# Designing a nanobody against a helix-turn-helix protein

The target is a helix-turn-helix domain-containing protein from Negativicutes.

Target sequence: MKFTDVMTTKEAAAIWGRSQVGIKQLCTGLQGRPPRLIVDVECRKSGGTWLVTKAGMTRLYGEPEE

Starting nanobody, numbered sequentially along the chain: EVQLVESGGGLVQAGDSLRLSCTASGRLSSGYLMAWFRQAPGKEREFVSVISTGDGRTDYADSVRGRFSISADSAKNTVYLQMNSLKPEDTAVYYCAVTGLYYDDDDGEYQWKTHWGQGTQVTVSS

Predicted complex (target, then binder):
């Protein structure tokens, strides 16, 4: 696993052009709906911050647009 | 506590099909994710497929897309992985995982957590 394969929700939001709250909800779910990222595999809460994997984000949204 | 039982693994020849089952017992939230991962000897565990039982959304690794199909029977808390057109590179231990809502005694609130099964061996001979 490379260091660049893991990022914060803020970083992922910038890379995939999405809201940070929306990326966070992929990890936490929304009002009874389960998360879309697989917790402990594609995302994890660390020190109060959610981390997501490039693999998880790419699975959901494809490669980021430039 | 949630317990997961996988079944349906075995030895088959290339081109054959298998259907894996994973049954969850214990307490589950009304919506949960069930997923399949696999690990070949000497390799990292990799994602295969996932289904969200609340809305029925599915996803697949590119390496299995079009060949594998995930489905759920929510009445039985069971998820299936239909594996068609099997190849030797599909040989692995297949793990079922469930992501459900779990009460965290340390935080005093519910959090999403992932529980793993013990795995079932799938071997595809050429």
């Amino acid at each position: 696993m490379k260091f660049t394969d893991v990022m914060t929700t803020k970083e992922a939001a910038a890379i995939w052009g999405r809201s940070q709250v929306g990326i966070k909800q992929l990890c936490t779910g929304l009002q009874g709906r389960p998360p879309r990222l697989i917790v402990d595999v594609e995302c994890r809460k660390s020190g109060g911050t959610w981390l997501v994997t490039k693999a998880g984000m790419t699975r959901l949204y494809g490669e980021p647009e430039e | 506590e949630v317990q997961l039982v996988e079944s349906g693994g075995g030895l088959v020849q290339a081109g054959d099909s298998l259907r894996l089952s994973c049954t969850a017992s214990g307490r589950l939230s009304s919506g949960y994710l069930m997923a399949w991962f696999r690990q070949a000897p000497g390799k990292e565990r990799e994602f295969v497929s996932v289904i969200s039982t609340g809305d029925g959304r599915t996803d697949y690794a590119d390496s299995v897309r079009g060949r594998f199909s995930i489905s759920a029977d929510s009445a039985k808390n069971t998820v299936y992985l239909q594996m068609n057109s099997l190849k030797p590179e599909d040989t692995a231990v297949y793990y079922c995982a469930v992501t459900g809502l779990y009460y965290d005694d340390d935080d005093g609130e519910y959090q999403w957590k992932t529980h793993w099964g013990q795995g079932t061996q799938v071997t595809v001979s050429s």

All structures and outcomes here are computed predictions, and none has been checked by experiment.

## Round 1

Q: What do Gly31Asp + Ser52Gln, in the binder's CDR1 and CDR2, do to the starting design?

A: It is predicted to bind about as well as before. Both positions go from grazing target Pro34 to resting against it, but binder Leu33 loses that proline, so the changes may cancel. The starting design remains the parent sequence, the best so far and the base for the next swaps.

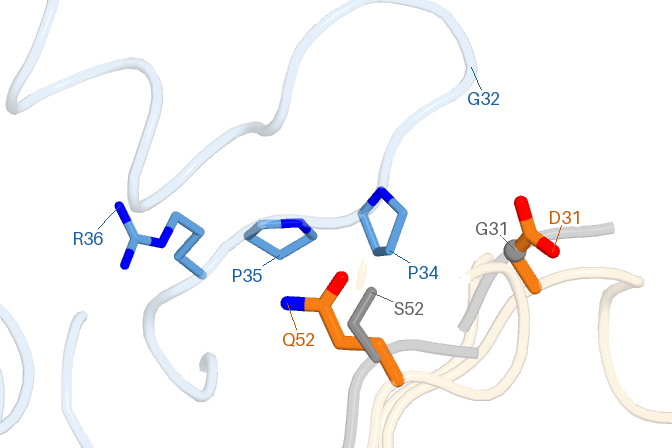
Gly31Asp + Ser52Gln near target Gly32, Pro34, Pro35 and Arg36, with old side chains gray, new ones orange and target residues blue. Here and below, any dashes link polar atoms that lie close in one sampled model; a bond that most other predictions lack is treated as absent in the text.

## Round 2

Q: What about Ser52Val + Lys113Glu, in CDR2 and CDR3?

A: The pair is predicted to bind worse and is dropped. The old residues only brushed target Pro34 and Asp40, respectively, and the variant has no reliable placement. Putting a negative charge near Asp40 could be unfavorable.

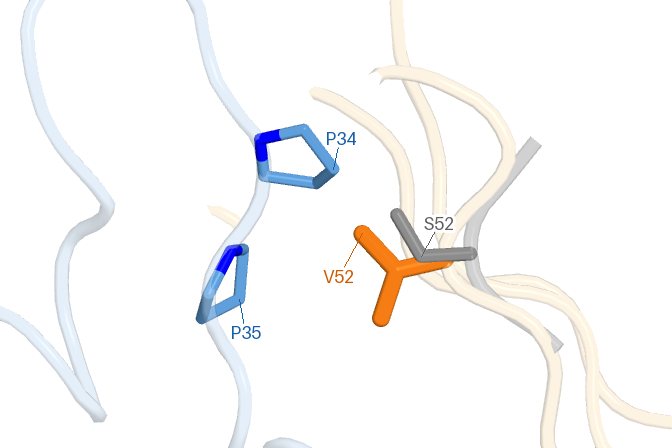
Ser52Val beside target Pro34 and Pro35.

## Round 3

Q: How does CDR2 take Ser52Asn + Gly54Tyr?

A: This design is predicted to bind better and becomes the parent sequence. Asn52 settles against target Pro34. Where glycine made no lasting contact, Tyr54 lies against target Arg33 and Pro34 and hydrogen-bonds to Arg33. Aromatic rings suit both proline rings and arginine's flat end, though neither swap is tested alone. Binder Leu33 also gains target Ile38, and binder Trp112 gains target Gly32.

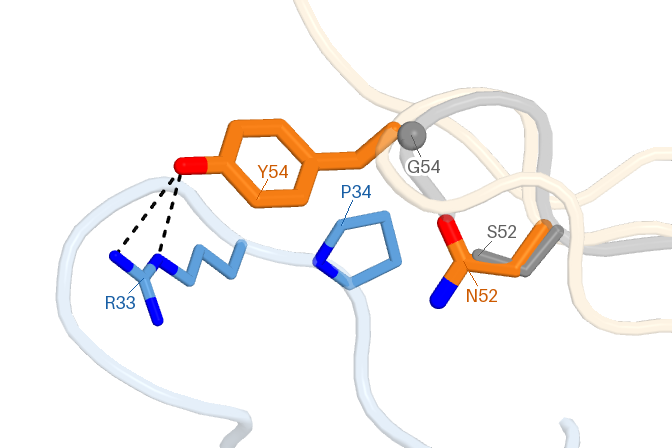
Ser52Asn + Gly54Tyr with target Arg33 and Pro34.

## Round 4

Q: What follows from Leu33Phe + Tyr54Met, in CDR1 and CDR2?

A: Binding is predicted to be worse, so neither is kept. Phe33 holds target Pro35 and Ile38 but trades Pro34 for Leu37. Met54 loses target Arg33 and only skims Pro34. Binder Trp112 also lets go of target Thr28 and Gly32, and a new hydrogen bond from binder Thr114 to target Asp40 apparently cannot compensate.

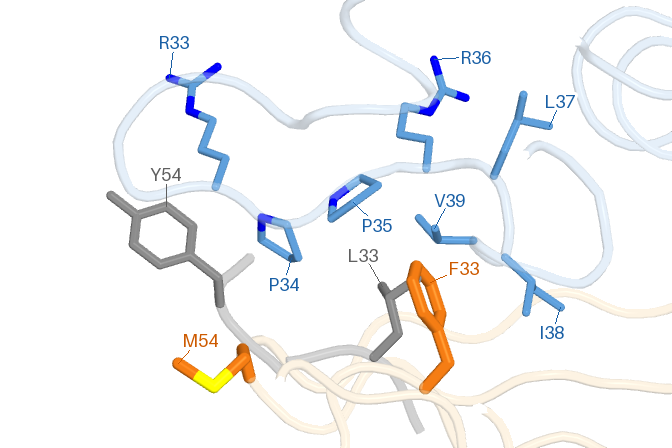
Leu33Phe + Tyr54Met along the target loop from Arg33 to Val39.

## Round 5

Q: Where do Asn52Gly + Leu101Glu, in CDR2 and CDR3, lead?

A: The variant is predicted to bind far worse and is discarded. Glycine removes the side chain that met target Pro34, while glutamate puts a charge where leucine grazed target Gly32. With no dependable model of the complex, either could be responsible.

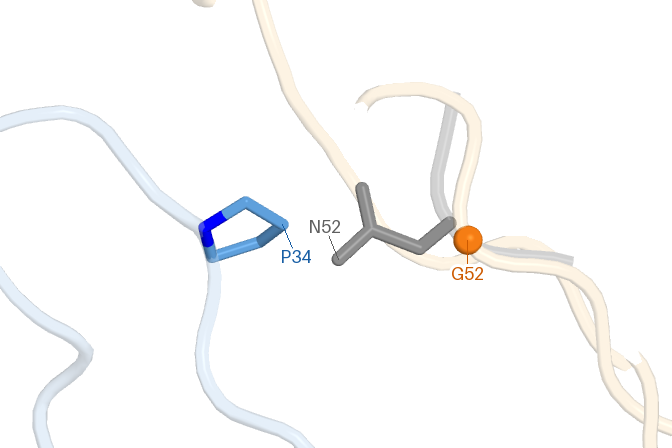
Asn52Gly next to target Pro34.

## Round 6

Q: What happens with Tyr32Val + Tyr102Glu, in CDR1 and CDR3?

A: The model predicts better binding, and both swaps join the parent sequence. Binder position 32 just brushes target Pro34 before and after, and position 102 has no stable target contact either way. The contacts do not explain the gain.

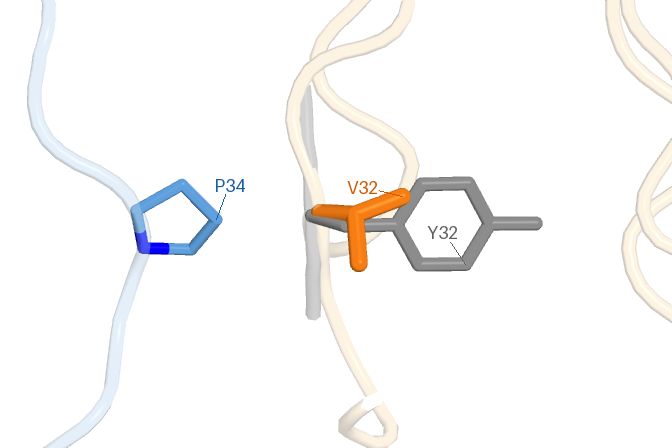
Tyr32Val near target Pro34.

## Round 7

Q: How do Arg57Asn + Asp59Arg fare in CDR2?

A: They are predicted to bind far worse, and the parent sequence stands. Asn57 removes a positive charge near target Arg36, which might have helped. But binder Asp59 formed a salt bridge with target Arg59, and arginine there would turn attraction into repulsion. That is a likely cause, although the variant cannot be placed with confidence.

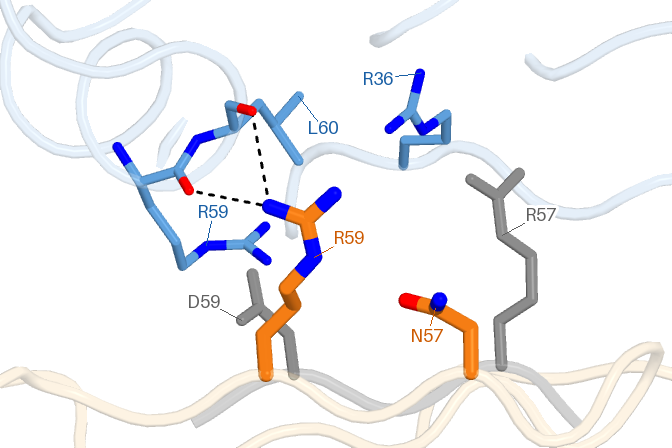
Arg57Asn + Asp59Arg with target Arg36, Arg59 and Leu60.

## Round 8

Q: What is the effect of Gln111Glu + Thr114Ile in CDR3?

A: Predicted binding is worse, and the pair is set aside. Glu111, at a position previously out of steady contact, forms a salt bridge with target Lys45, as does binder Glu109. Ile114 stays against target Asp40 but lacks threonine's hydroxyl and loses the hydrogen bond to target Val39's backbone. Binder Tyr54 also loses its hydrogen bond to target Arg33, and binder Leu33 and Trp112 shed contacts. These losses may outweigh the new charge pairs.

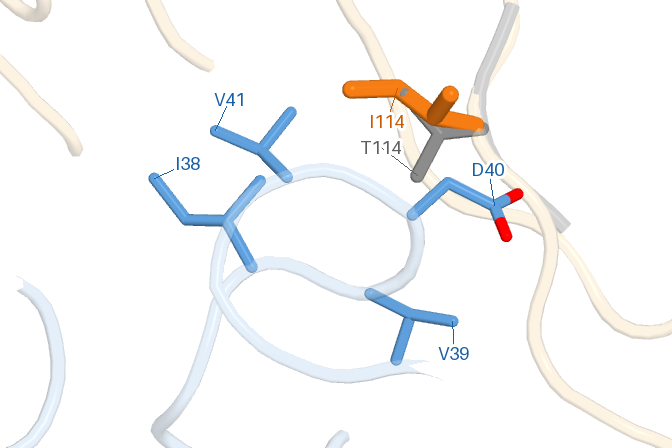
Thr114Ile beside target Ile38, Val39, Asp40 and Val41.

## Round 9

Q: What comes of Tyr54Gln + Thr99His, in CDR2 and CDR3?

A: This version is predicted to bind far worse and goes no further. No trustworthy arrangement emerges. Glutamine gives up the ring that covered target Arg33 and Pro34, and histidine may be too bulky where threonine met target Val39.

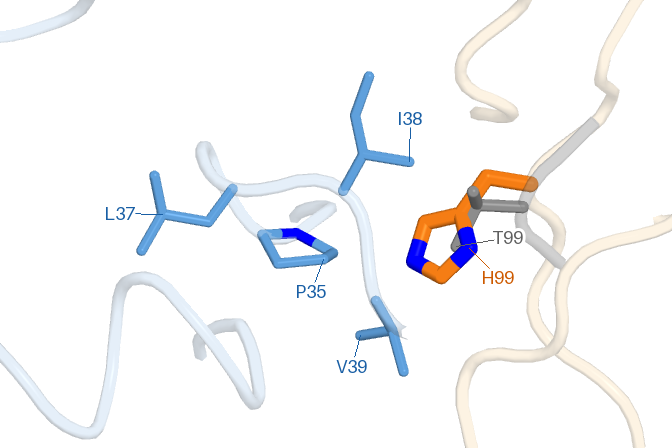
Thr99His near target Pro35, Leu37, Ile38 and Val39.

## Round 10

Q: What about Val50Thr + Leu101Val, in CDR2 and CDR3?

A: Far worse binding is predicted, so the parent sequence stays. Threonine resembles valine in shape but brings a hydroxyl toward the hydrophobic target Ile38, while Val101 shortens a side chain that grazed target Gly32. The binder's placement is too uncertain to show which matters.

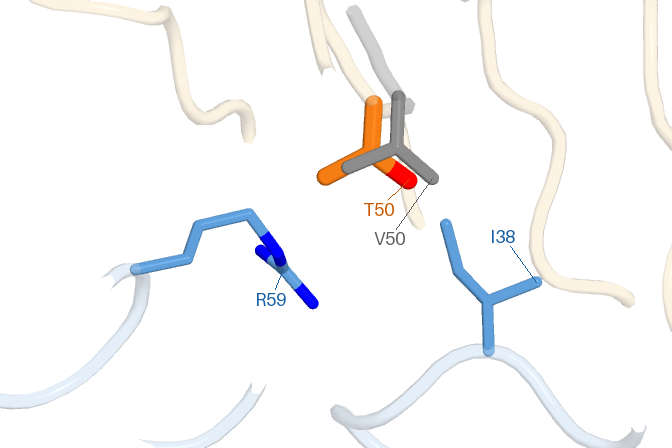
Val50Thr with target Ile38 and Arg59.

## Round 11

Q: How does CDR3 respond to Thr99Ser + Trp112Phe?

A: The design is predicted to bind far worse and is dropped. Trp112 spanned target Thr28, Gly32 through Pro35, and Val39, and hydrogen-bonded to Thr28's backbone. Phenylalanine, smaller and without the ring NH, retains only Arg33, Pro34 and Pro35. Ser99 also loosens threonine's contact with target Val39, so both swaps plausibly contribute.

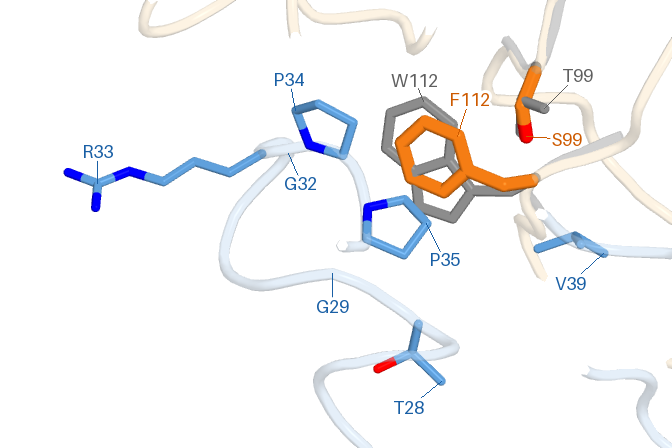
Thr99Ser + Trp112Phe among target Thr28, Arg33, Pro34, Pro35 and Val39.

## Round 12

Q: What do Leu33Arg + Tyr54Ile do in CDR1 and CDR2?

A: They are predicted to bind far worse and are not retained. The complex cannot be modelled reliably. Arginine puts a charge where leucine met the nonpolar target Pro34, Pro35 and Ile38, and isoleucine cannot supply tyrosine's hydrogen bond to target Arg33.

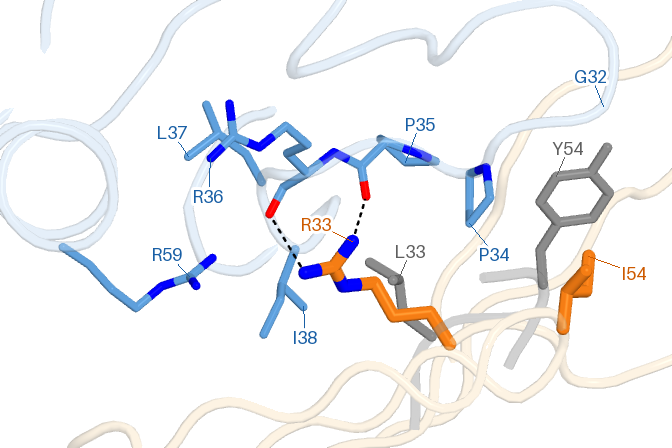
Leu33Arg + Tyr54Ile near target Pro34, Pro35, Arg36 and Ile38.

## Round 13

Q: Where do Thr99Ile + Trp112Pro take CDR3?

A: The result is predicted to bind worse, leaving the parent sequence unchanged. Pro112 touches target Thr28, Val39 and Trp50 but loses tryptophan's hydrogen bond and its cover of target Gly32 through Pro35. Ile99 shifts from target Val39 to Ile38, which binder Leu33 and Val50 both lose. Binder Thr114 also loses its backbone hydrogen bond to target Asp40, suggesting a wider rearrangement.

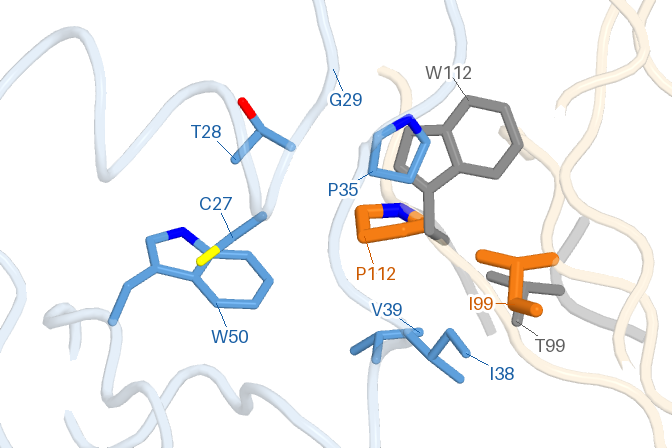
Thr99Ile + Trp112Pro with target Thr28, Pro35, Ile38, Val39 and Trp50.

## Round 14

Q: What happens with Gly100Asn + Thr114Ile in CDR3?

A: This pair is predicted to bind better and is carried forward. Position 100 makes no lasting target contact before or after, and Ile114 rests against target Asp40 without threonine's hydrogen bonds. Binder Leu33 loses target Pro35, but binder Leu101 now meets target Gly32, and binder Glu109 forms a salt bridge with target Lys45. Thr114Ile also appeared in round 8, so the partner swap matters. Perhaps replacing flexible glycine steadies the loop.

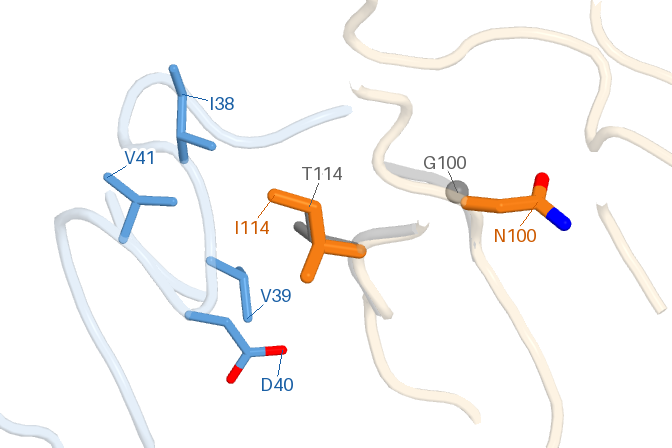
Gly100Asn + Thr114Ile, showing target Ile38, Val39, Asp40 and Val41.

## Round 15

Q: How do Val32Ile + Ile114Trp fare in CDR1 and CDR3?

A: Binding is predicted to be far worse, and both are rejected. Ile32 loses valine's faint touch on target Pro34. Trp114 leaves target Asp40 for Pro35, Leu37, Ile38 and Val39, hydrogen-bonding to Leu37's backbone. Despite further gains at binder Thr99 and Trp112, binder Leu33 and Val50 lose target Ile38, and binder Asn52 loses Pro34. The large ring seems to shift the binder off its established contacts.

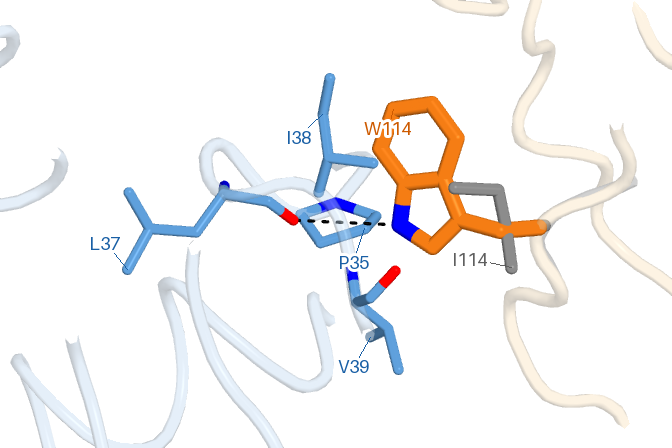
Ile114Trp with target Pro35, Leu37, Ile38 and Val39, the old binder laid onto the new pose.

## Round 16

Q: What follows from Ala35Lys + Tyr54Asp, in CDR1 and CDR2?

A: The variant is predicted to bind far worse and is abandoned. It finds no convincing position on the target. Lysine brings length and charge where alanine grazed target Ile38. Aspartate could in principle pair with target Arg33, but it sacrifices the ring against Pro34.

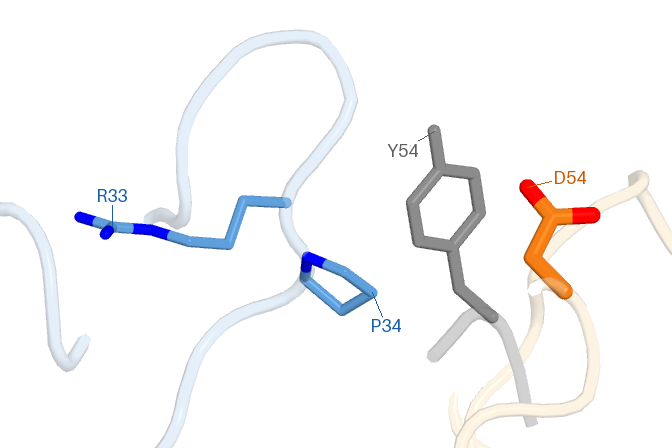
Ala35Lys + Tyr54Asp, showing position 54 with target Arg33 and Pro34.

## Round 17

Q: What is the effect of Val50Ser + Tyr54Ile in CDR2?

A: The prediction is far worse binding, so the parent sequence holds. Small, polar Ser50 loses target Ile38. Ile54 still touches target Arg33 and Pro34, but without the hydrogen bond. The disruption reaches the binder's CDR3, where Leu101, Glu109 and Trp112 lose target Gly32, Lys45 and Val39, respectively.

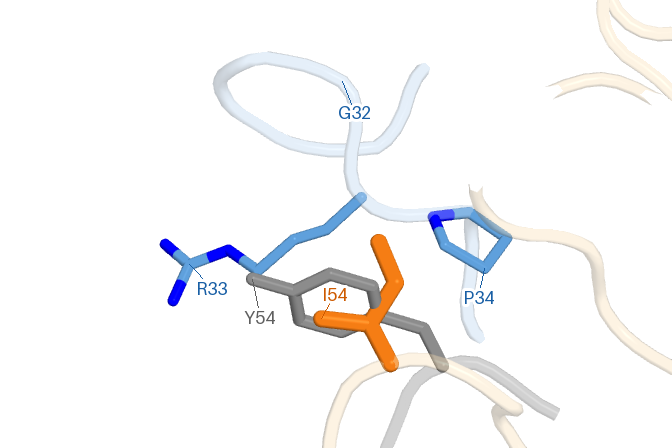
Val50Ser + Tyr54Ile, showing position 54 with target Gly32, Arg33 and Pro34.

## Round 18

Q: What about Gly31Leu + Val50Ile, in CDR1 and CDR2?

A: The design is predicted to bind far worse and is not kept. Leucine adds bulk where glycine skimmed target Pro34, and isoleucine enlarges the side chain against target Ile38. Either might crowd the interface, but no reliable structure is available to tell.

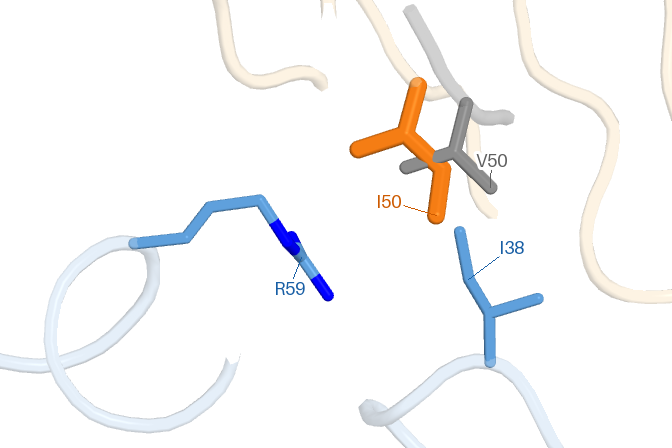
Gly31Leu + Val50Ile, showing position 50 with target Ile38 and Arg59.

## What this target wants

The best design comes from round 14. It carries Tyr32Val + Ser52Asn + Gly54Tyr + Gly100Asn + Tyr102Glu + Thr114Ile and is predicted to bind far better than the start, with a confidently modelled interface.

Final sequence: EVQLVESGGGLVQAGDSLRLSCTASGRLSSGVLMAWFRQAPGKEREFVSVINTYDGRTDYADSVRGRFSISADSAKNTVYLQMNSLKPEDTAVYYCAVTNLEYDDDDGEYQWKIHWGQGTQVTVSS

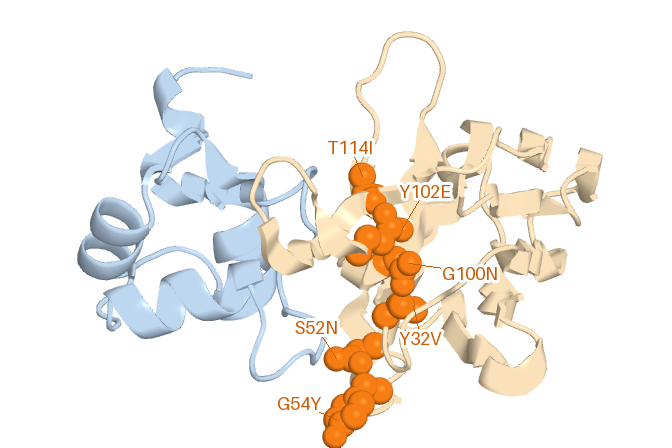
The final complex, with the target pale blue, the binder pale orange and side chains that differ from the start as orange spheres.

The predictions favor a binder that covers the target loop from Gly32 to Val41 with nonpolar and aromatic side chains. Binder Leu33, Val50 and framework Phe37 and Phe47 gather around target Ile38, while Phe37 and Trp116 meet target Val41. Binder Trp112 provides a broad ring and a hydrogen bond to target Thr28's backbone. Binder Tyr54 supplies a ring and a hydrogen bond at target Arg33, with Asn52 alongside at Pro34. Acidic binder residues Asp59 and Glu109 pair with target Arg59 and Lys45.

Because swaps came in pairs, the cautions are inferences. The predictions argue against shrinking binder Trp112, replacing Tyr54 with a nonaromatic residue, changing Val50's size or polarity, bringing charge toward target Ile38, reversing binder Asp59's charge, or putting a bulky ring at binder position 114. New contacts tend not to pay when they displace established ones.